Side-chain swaps in a nanobody against SecB

The target was the preprotein translocase subunit SecB from Lachnospiraceae.

Target sequence: MVSSFQFSNPSLLKLSFALNNGFETEDASQINISLESHVETQPGPEKNSAVVVLNLLIGKKDDSSPFFIEAEEAALFRWNPEKVDAEHSEKLLKQNAPALLLSYLRPTISLITSASPYAAYDIPFMNFTE

Starting nanobody, numbered sequentially along the chain: QVQLQESGGGLVQAGGSLTLSCAVSGLTSSSAAVGWFRQAPGKEREFVAAIRWSGGSTYYTDSVKGRFTISRDNAKNTVFLQMNSLKPEDTAVYYCAAVQYLLPEYVADPGDYNYWGQGTQVTVSS

Co-folded model of the target and the binder:
């Protein structure tokens, strides 16, 4: 069974990583790292298509965090209008699309942070449902 | 809201040069792009050139490579299309277009651009 909601190859649009050299901790296993996500949708070339963009901010730019990361992943999503009405497509774009894009960012973030002085940061489970 | 305004069109003799300008406001993404498209009478709108908003990468259709140059003035948020060695087949209405997120492999299709200017006429006489 082929999904009525499909996507193009995701693209990494932005990735930056910077250590906060003033960060100090007594216990590296207890470092709390903030995570913010933002999702944007842009109309695609066809009526039943859209570009979805997931932007992640990990940590802070100041010494309260070991590093700061910004990452942005995007893809073009298409759906079958005979099986997906406008309300359903909006939910798929707000929930399923970001979840899929997150799955492409997880290994990237893990790999980059594993190259830092700290343990690899693995993005926790994120729920994009309402 | 993204707004685009073209200027610089006109009549020029074959072999001549012309510079088109597009004043751009409202682009906020580093992944944004501005492109030029043209439409001759009786033909579909076709890609001419594009420039990424950040980093300045440029793209051209084959028929204009080496003759046209797209560039951006960061201070004024203006995109230029320098057209040299103009030919009668370059005669068209030229449109400036923009998009907030330009994915790889999606640069030459008019459908990839969400915002469009009014167009400016370029006429190349023989």
């Amino acid at each position: 069974m082929v999904s009525s909601f499909q996507f193009s190859n995701p693209s990494l649009l932005k990735l930056s990583f910077a250590l906060n050299n003033g960060f100090e901790t007594e216990d590296a296993s207890q470092i709390n790292i903030s995570l913010e996500s933002h999702v944007e949708t842009q109309p695609g070339p066809e009526k039943n298509s859209a570009v979805v963009v997931l932007n992640l901010l990990i940590g802070k730019k100041d010494d309260s965090s070991p590093f700061f990361i910004e990452a942005e992943e995007a893809a073009l999503f298409r759906w079958n209008p005979e099986k997906v009405d406008a309300e359903h497509s909006e939910k798929l774009l707000k929930q399923n699309a970001p979840a899929l894009l997150l799955s492409y960012l997880r290994p990237t973030i893990s790999l980059i942070t594993s190259a830092s002085p700290y343990a690899a940061y693995d993005i926790p489970f994120m729920n994009f449902t309402e | 809201q993204v707004q685009l305004q073209e200027s610089g069109g006109g009549l020029v003799q074959a072999g001549g040069s012309l510079t088109l300008s597009c004043a751009v406001s409202g682009l906020t993404s580093s992944s944004a792009a501005v492109g030029w498209f043209r439409q001759a009478p009786g033909k579909e709108r076709e890609f001419v050139a594009a420039i990424r908003w950040s980093g300045g990468s440029t793209y051209y259709t084959d028929s204009v490579k080496g003759r046209f140059t797209i560039s951006r003035d960061n201070a004024k948020n203006t995109v230029f299309l320098q057209m040299n060695s103009l030919k009668p087949e370059d005669t068209a209405v030229y449109y400036c277009a923009a998009v907030q997120y330009l994915l790889p492999e999606y640069v030459a299709d008019p459908g990839d651009y969400n915002y469009w200017g009014q167009g400016t006429q370029v006429t190349v006489s023989s």

The structures and binding effects described here may be plausible, but all were computed and none was measured.

The first step, Val99Asp in the binder's CDR3 loop, was predicted to diminish binding sharply. Val99 had only grazed target Gln42, and with aspartate there the nanobody could not be placed reliably on the target. So small a contact hardly explained the loss; perhaps a charge in place of a hydrophobic side chain disturbed the loop. The starting design remained the running best.

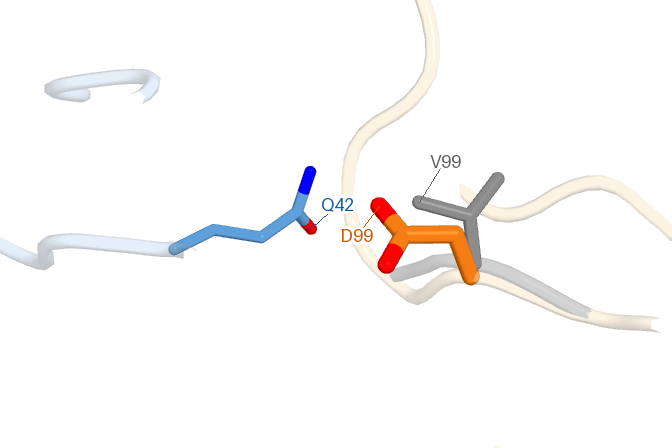
Val99Asp near target Gln42, overlaid on the earlier pose, with the old side chain gray, the new one orange and target residues blue. In every panel, a dashed line is a polar contact in that particular model; only those that persist from model to model count as bonds in the text.

Next came Ser31Leu/Gly111Asn, also predicted to diminish binding greatly. In CDR1, Ser31 had lightly touched target Leu13 and Glu72, while Gly111 in CDR3 had brushed target Gly44 and Pro45. The variant had no dependable binding geometry. Both swaps enlarged small residues near the target, so crowding was a possible cause, though neither could be singled out.

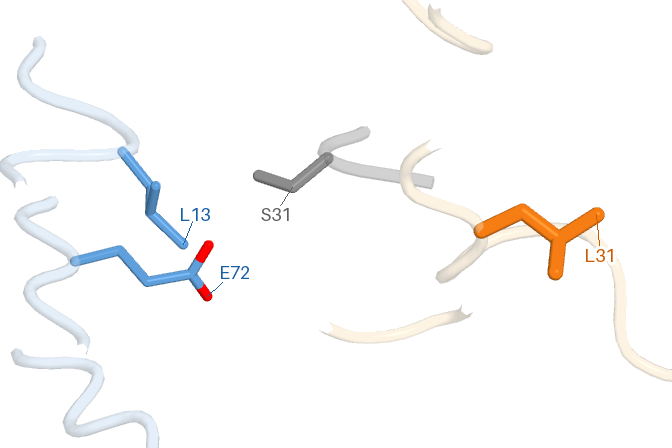
Ser31Leu, overlaid on the earlier pose, beside target Leu13 and Glu72.

Tyr101Lys/Leu103Ser, both in CDR3, was predicted to diminish binding severely. Tyr101 had rested against target Gln42 and Val53 and made a backbone hydrogen bond to Gln42. Leu103 had covered a hydrophobic strand surface formed by target Val51, Ala74, Ala75 and Leu76. No convincing complex emerged with lysine and serine, plausibly because a charged chain and a small hydroxyl group made poor partners for this largely nonpolar surface.

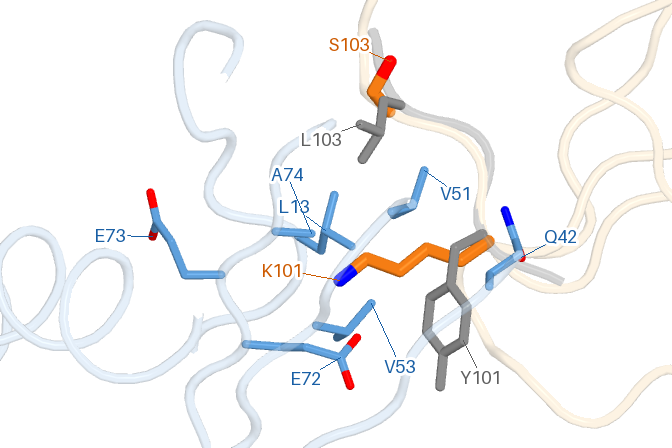
Tyr101Lys/Leu103Ser on the earlier pose, with target residues including Gln42, Val51, Val53 and Ala74.

The single CDR1 swap Ser30Arg was predicted to diminish binding by a wide margin. Ser30 had been just within reach of target Lys14, and the arginine variant found no reliable placement. Arginine would have brought a long, positively charged side chain close to another positive charge, making repulsion a reasonable explanation.

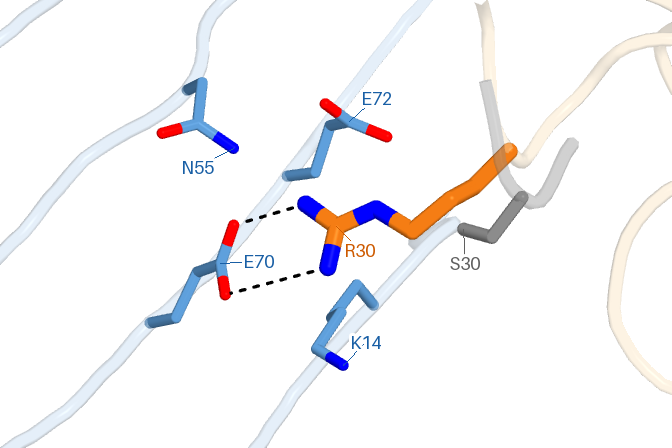
Ser30Arg with target Lys14, Asn55, Glu70 and Glu72.

With Ser31Trp/Leu103Met, predicted binding was again greatly diminished. Tryptophan put a large ring where serine had skimmed target Leu13 and Glu72. Methionine kept position 103 hydrophobic but gave up the branched shape that had fitted against target Val51, Ala74, Ala75 and Leu76. The modelled complex was too uncertain to show new contacts, and the pairing left open whether methionine alone would be tolerated.

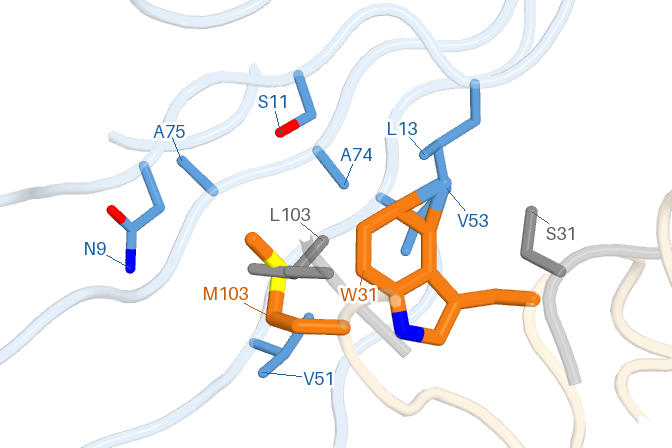
Ser31Trp/Leu103Met with target residues including Leu13, Val51, Ala74 and Ala75.

Tyr101Ala/Gly111Ala was predicted to diminish binding heavily. The first swap removed the ring that had lain against target Gln42 and Val53, and the second added a methyl group near target Gly44 and Pro45. No trustworthy pose remained. Lost packing or lost glycine flexibility could each have contributed, and the starting design was still the running best.

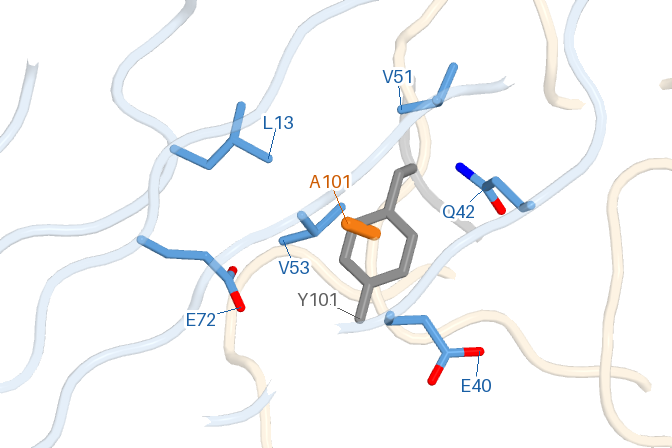
Tyr101Ala with target residues including Glu40, Gln42 and Val53.

The CDR3 pair Pro104Asn/Asp112Phe was predicted to boost binding. Asp112 had scarcely reached target Pro45, whereas phenylalanine settled against Pro45, Val51 and Leu76, a nonpolar patch well suited to an aromatic ring. Pro104 had leaned on target Ser11, but asparagine made no consistent contact, and binder Leu103 lost its packing with target Leu76. The new ring offered an appealing explanation, although the swaps were not tested separately. Both were carried into the running best.

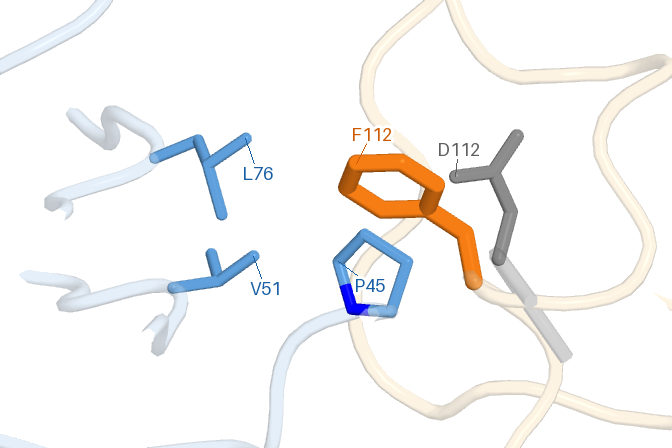
Asp112Phe with target Pro45, Val51 and Leu76.

On that background, Tyr101Asn/Phe112Trp was predicted to diminish binding steeply. Tyr101 had been lying across target Glu40, Gln42 and Val53, and Phe112 against target Pro45, Val51 and Leu76. The variant could not be positioned with confidence. Asparagine may have been too short to replace the tyrosine, or tryptophan too bulky for the phenylalanine's patch, or both.

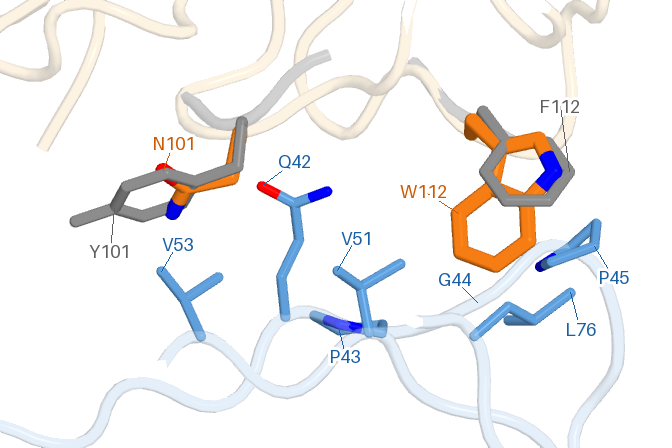
Tyr101Asn/Phe112Trp on the earlier pose, with target residues including Gln42, Pro45, Val53 and Leu76.

Predicted binding was also severely diminished by Tyr101Pro/Leu103Ala. Proline removed the aromatic ring and constrained the backbone at a position that had hydrogen-bonded to target Gln42. Alanine cut back a leucine that, in this running best, contacted target Leu13, Val51 and Ala75. No credible arrangement of the two proteins resulted, consistent with stripping much of the packing from the middle of the interface.

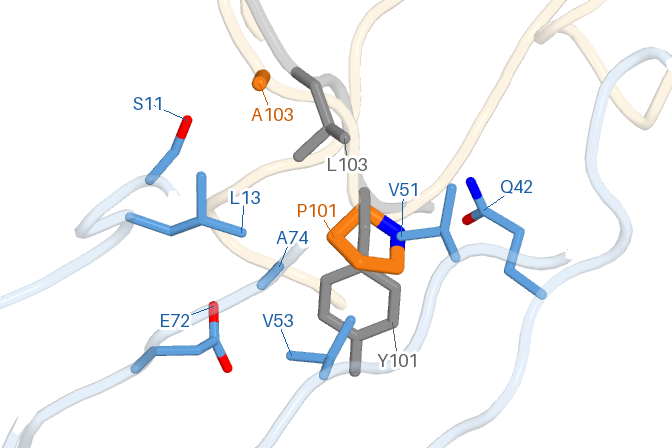
Tyr101Pro/Leu103Ala on the earlier pose, with target residues including Leu13, Gln42, Val51 and Val53.

Val99Asn/Tyr101Phe was predicted to diminish binding greatly. Phenylalanine retained the ring that had met target Glu40, Gln42 and Val53 and lacked only the hydroxyl, while asparagine made position 99, at the fringe of target Gln42, polar. Even so, the nanobody's placement became uncertain. The result echoed Val99Asp, so it could not be taken as proof that the tyrosine hydroxyl was essential.

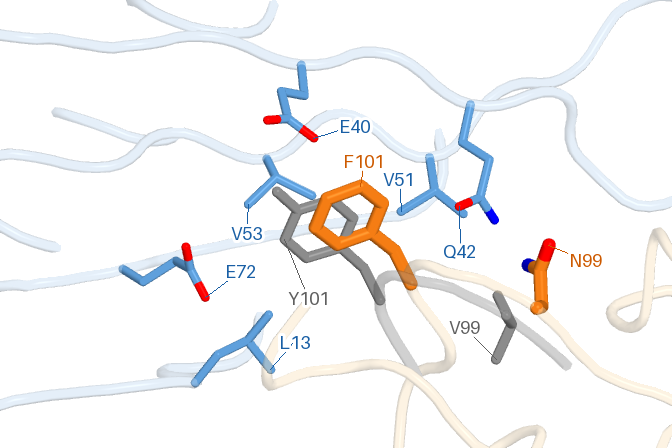
Val99Asn/Tyr101Phe with target residues including Glu40, Gln42, Val53 and Glu72.

Ser31Leu then returned on its own and was predicted to diminish binding sharply. In the running best, Ser31 sat against target Leu13 and hydrogen-bonded to target Glu72. A leucine side chain could not make that bond and needed more room, and the variant had no well-defined pose. This step isolated position 31 and suggested that a small polar residue suited it, in keeping with the earlier pairs containing leucine or tryptophan there.

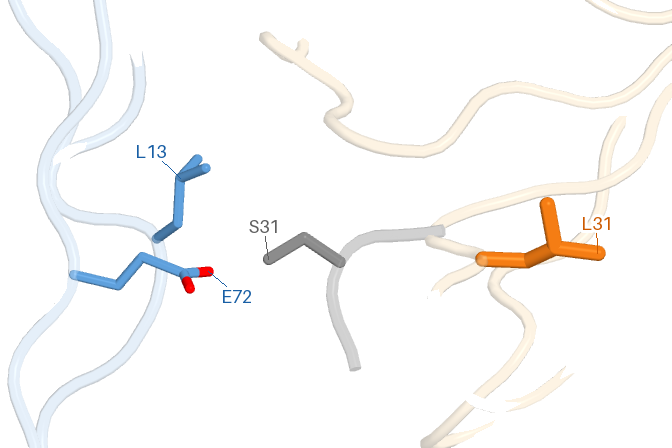
Ser31Leu superimposed on the earlier pose, with target Leu13 and Glu72.

Asn114Asp, late in CDR3, was predicted to diminish binding, though less drastically than the preceding swap. Asn114 had hydrogen-bonded to the backbone of target Pro43, while aspartate merely brushed Gln42 and Pro43. The two side chains are nearly the same size, but only asparagine normally donates a hydrogen bond, and a proline backbone can only accept one. Losing the donor was the likely cost, and asparagine stayed.

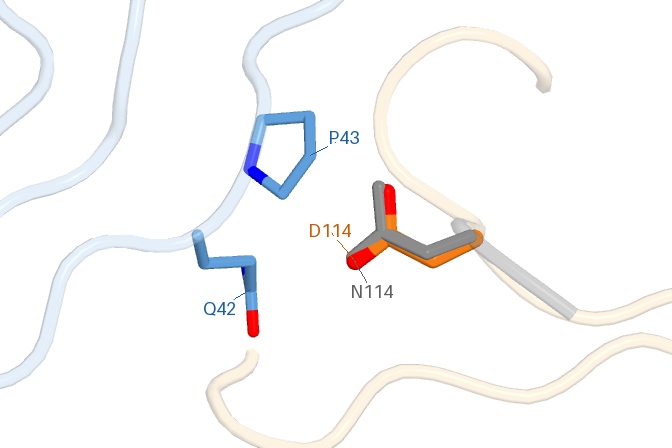
Asn114Asp beside target Gln42 and Pro43.

The CDR3 swap Tyr106Val was predicted to boost binding. In the running best, tyrosine had made only glancing contact with target Ser8, Leu76 and Arg78, and valine barely reached target Asn9. The gains appeared nearby: binder Leu103 now packed against target Asn9, and binder Asn104 formed a backbone hydrogen bond to the same residue. The smaller side chain may have let the loop settle closer. Val106 joined Asn104 and Phe112 in the running best.

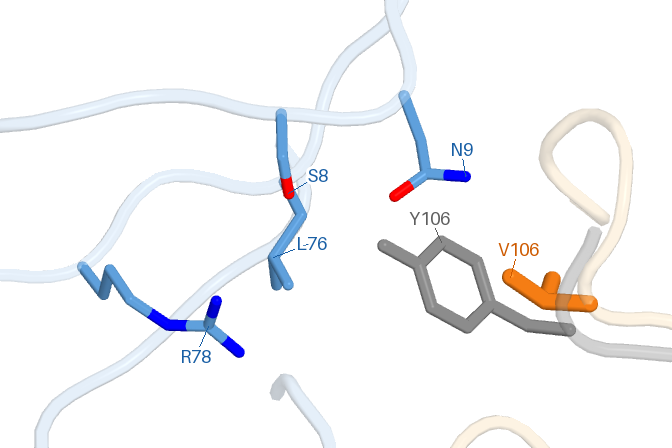
Tyr106Val with target Ser8, Asn9, Leu76 and Arg78.

For Val99Ile/Asn104Asp, the prediction was greatly diminished binding. Isoleucine made fuller contact with target Gln42 than valine had. Asn104, however, had made backbone hydrogen bonds to target Asn9 and Ser11 and packed against Ser11, whereas aspartate had only a hydrogen bond to Ser11. Binder Ser31 also lost its packing with target Leu13, as did binder Leu103 with target Asn9 and Ala74. Either swap might have shifted the loop enough to loosen these contacts, and neither was kept.

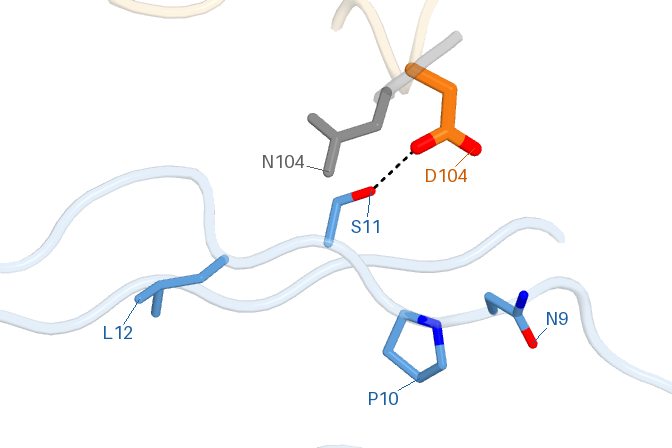
Asn104Asp with target Asn9, Pro10, Ser11 and Leu12.

Ser30Asp/Glu105Asp came next, and predicted binding was boosted. Where Ser30 had hardly touched target Lys14, aspartate lay against it and formed a salt bridge. In CDR3, position 105 only grazed target Asn9 before and after. Charge pairing with Lys14 was the natural inference, and it fitted the opposite result with arginine at position 30, but a contribution from Glu105Asp could not be excluded. Both swaps entered the running best.

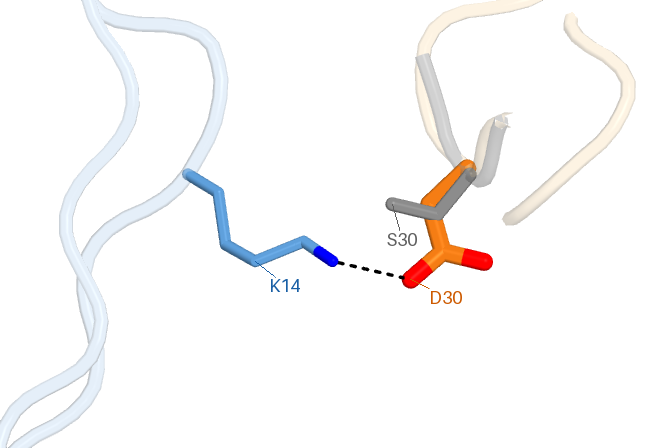
Ser30Asp beside target Lys14.

Ser31Leu/Asn114Tyr was predicted to diminish binding severely. It removed the serine that touched target Leu13 and hydrogen-bonded to Glu72, together with the asparagine that bonded to the backbone of target Pro43. No reliable complex was obtained. Since Ser31Leu had already been very damaging alone, this step said little about tyrosine at position 114.

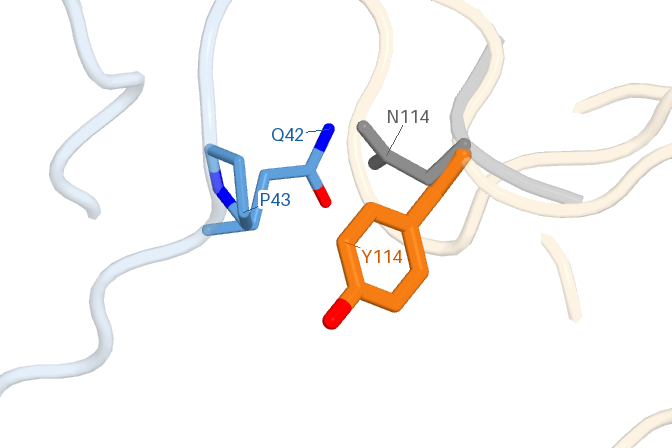
Asn114Tyr beside target Gln42 and Pro43.

Leu103Glu was predicted to diminish binding by a large margin. Leucine had been nestled among target Asn9, Val51, Ala74, Ala75 and Leu76. With glutamate, the nanobody adopted a different pose, in which the new side chain contacted target Gln6 and Arg78 and formed a salt bridge with the arginine. The mostly hydrophobic patch probably could not accommodate a charge, and a salt bridge elsewhere did not compensate. Leucine was retained.

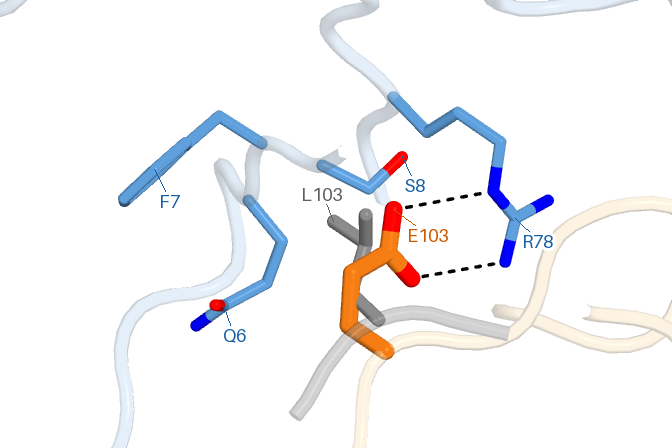
Leu103Glu, with the old binder laid onto the variant's pose, near target Gln6, Phe7, Ser8 and Arg78.

The best design overall carried Ser30Asp/Pro104Asn/Glu105Asp/Tyr106Val/Asp112Phe. Together these swaps were predicted to boost binding greatly over the starting nanobody, and the interface was modelled with confidence.

Final sequence: QVQLQESGGGLVQAGGSLTLSCAVSGLTSDSAAVGWFRQAPGKEREFVAAIRWSGGSTYYTDSVKGRFTISRDNAKNTVFLQMNSLKPEDTAVYYCAAVQYLLNDVVADPGFYNYWGQGTQVTVSS

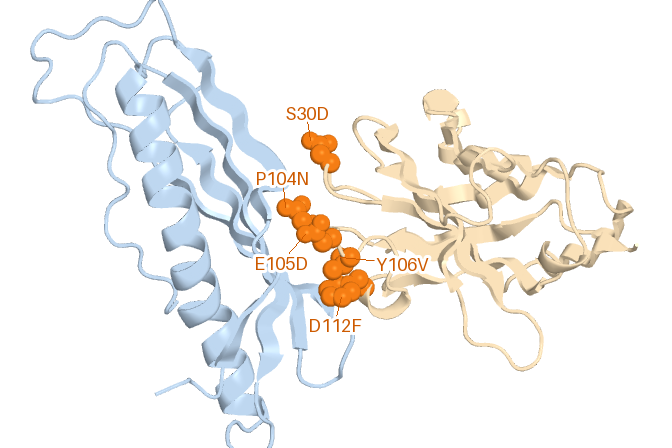
The whole final complex, with the target pale blue, the binder pale orange and the side chains that differ from the start as orange spheres.

The predictions favored a binder with a hydrophobic CDR3 centre. Tyr101 lay across target Leu13, Glu40, Gln42 and Val53, with a backbone hydrogen bond to Gln42. Binder Leu103 covered the patch around target Val51, Ala74, Ala75 and Leu76, and binder Phe112 added a ring against target Pro45 and Leu76. Every variant that replaced Tyr101 fared far worse, although each carried another swap too.

Around that centre, the predictions favored closely matched polar residues: aspartate at binder position 30 for target Lys14, a small serine at 31 for target Glu72 and Leu13, asparagine at 104 for backbone hydrogen bonds with target Asn9 and Ser11, and asparagine at 114 as a donor to the backbone of target Pro43. Valine was preferred to tyrosine at 106, apparently because it helped its neighbours reach the target.

The predictions argued most directly against arginine at binder position 30, leucine at 31, and a negative charge at 99, 103 or 114. They also favored leaving Val99 alone, slight as its contact with the target was.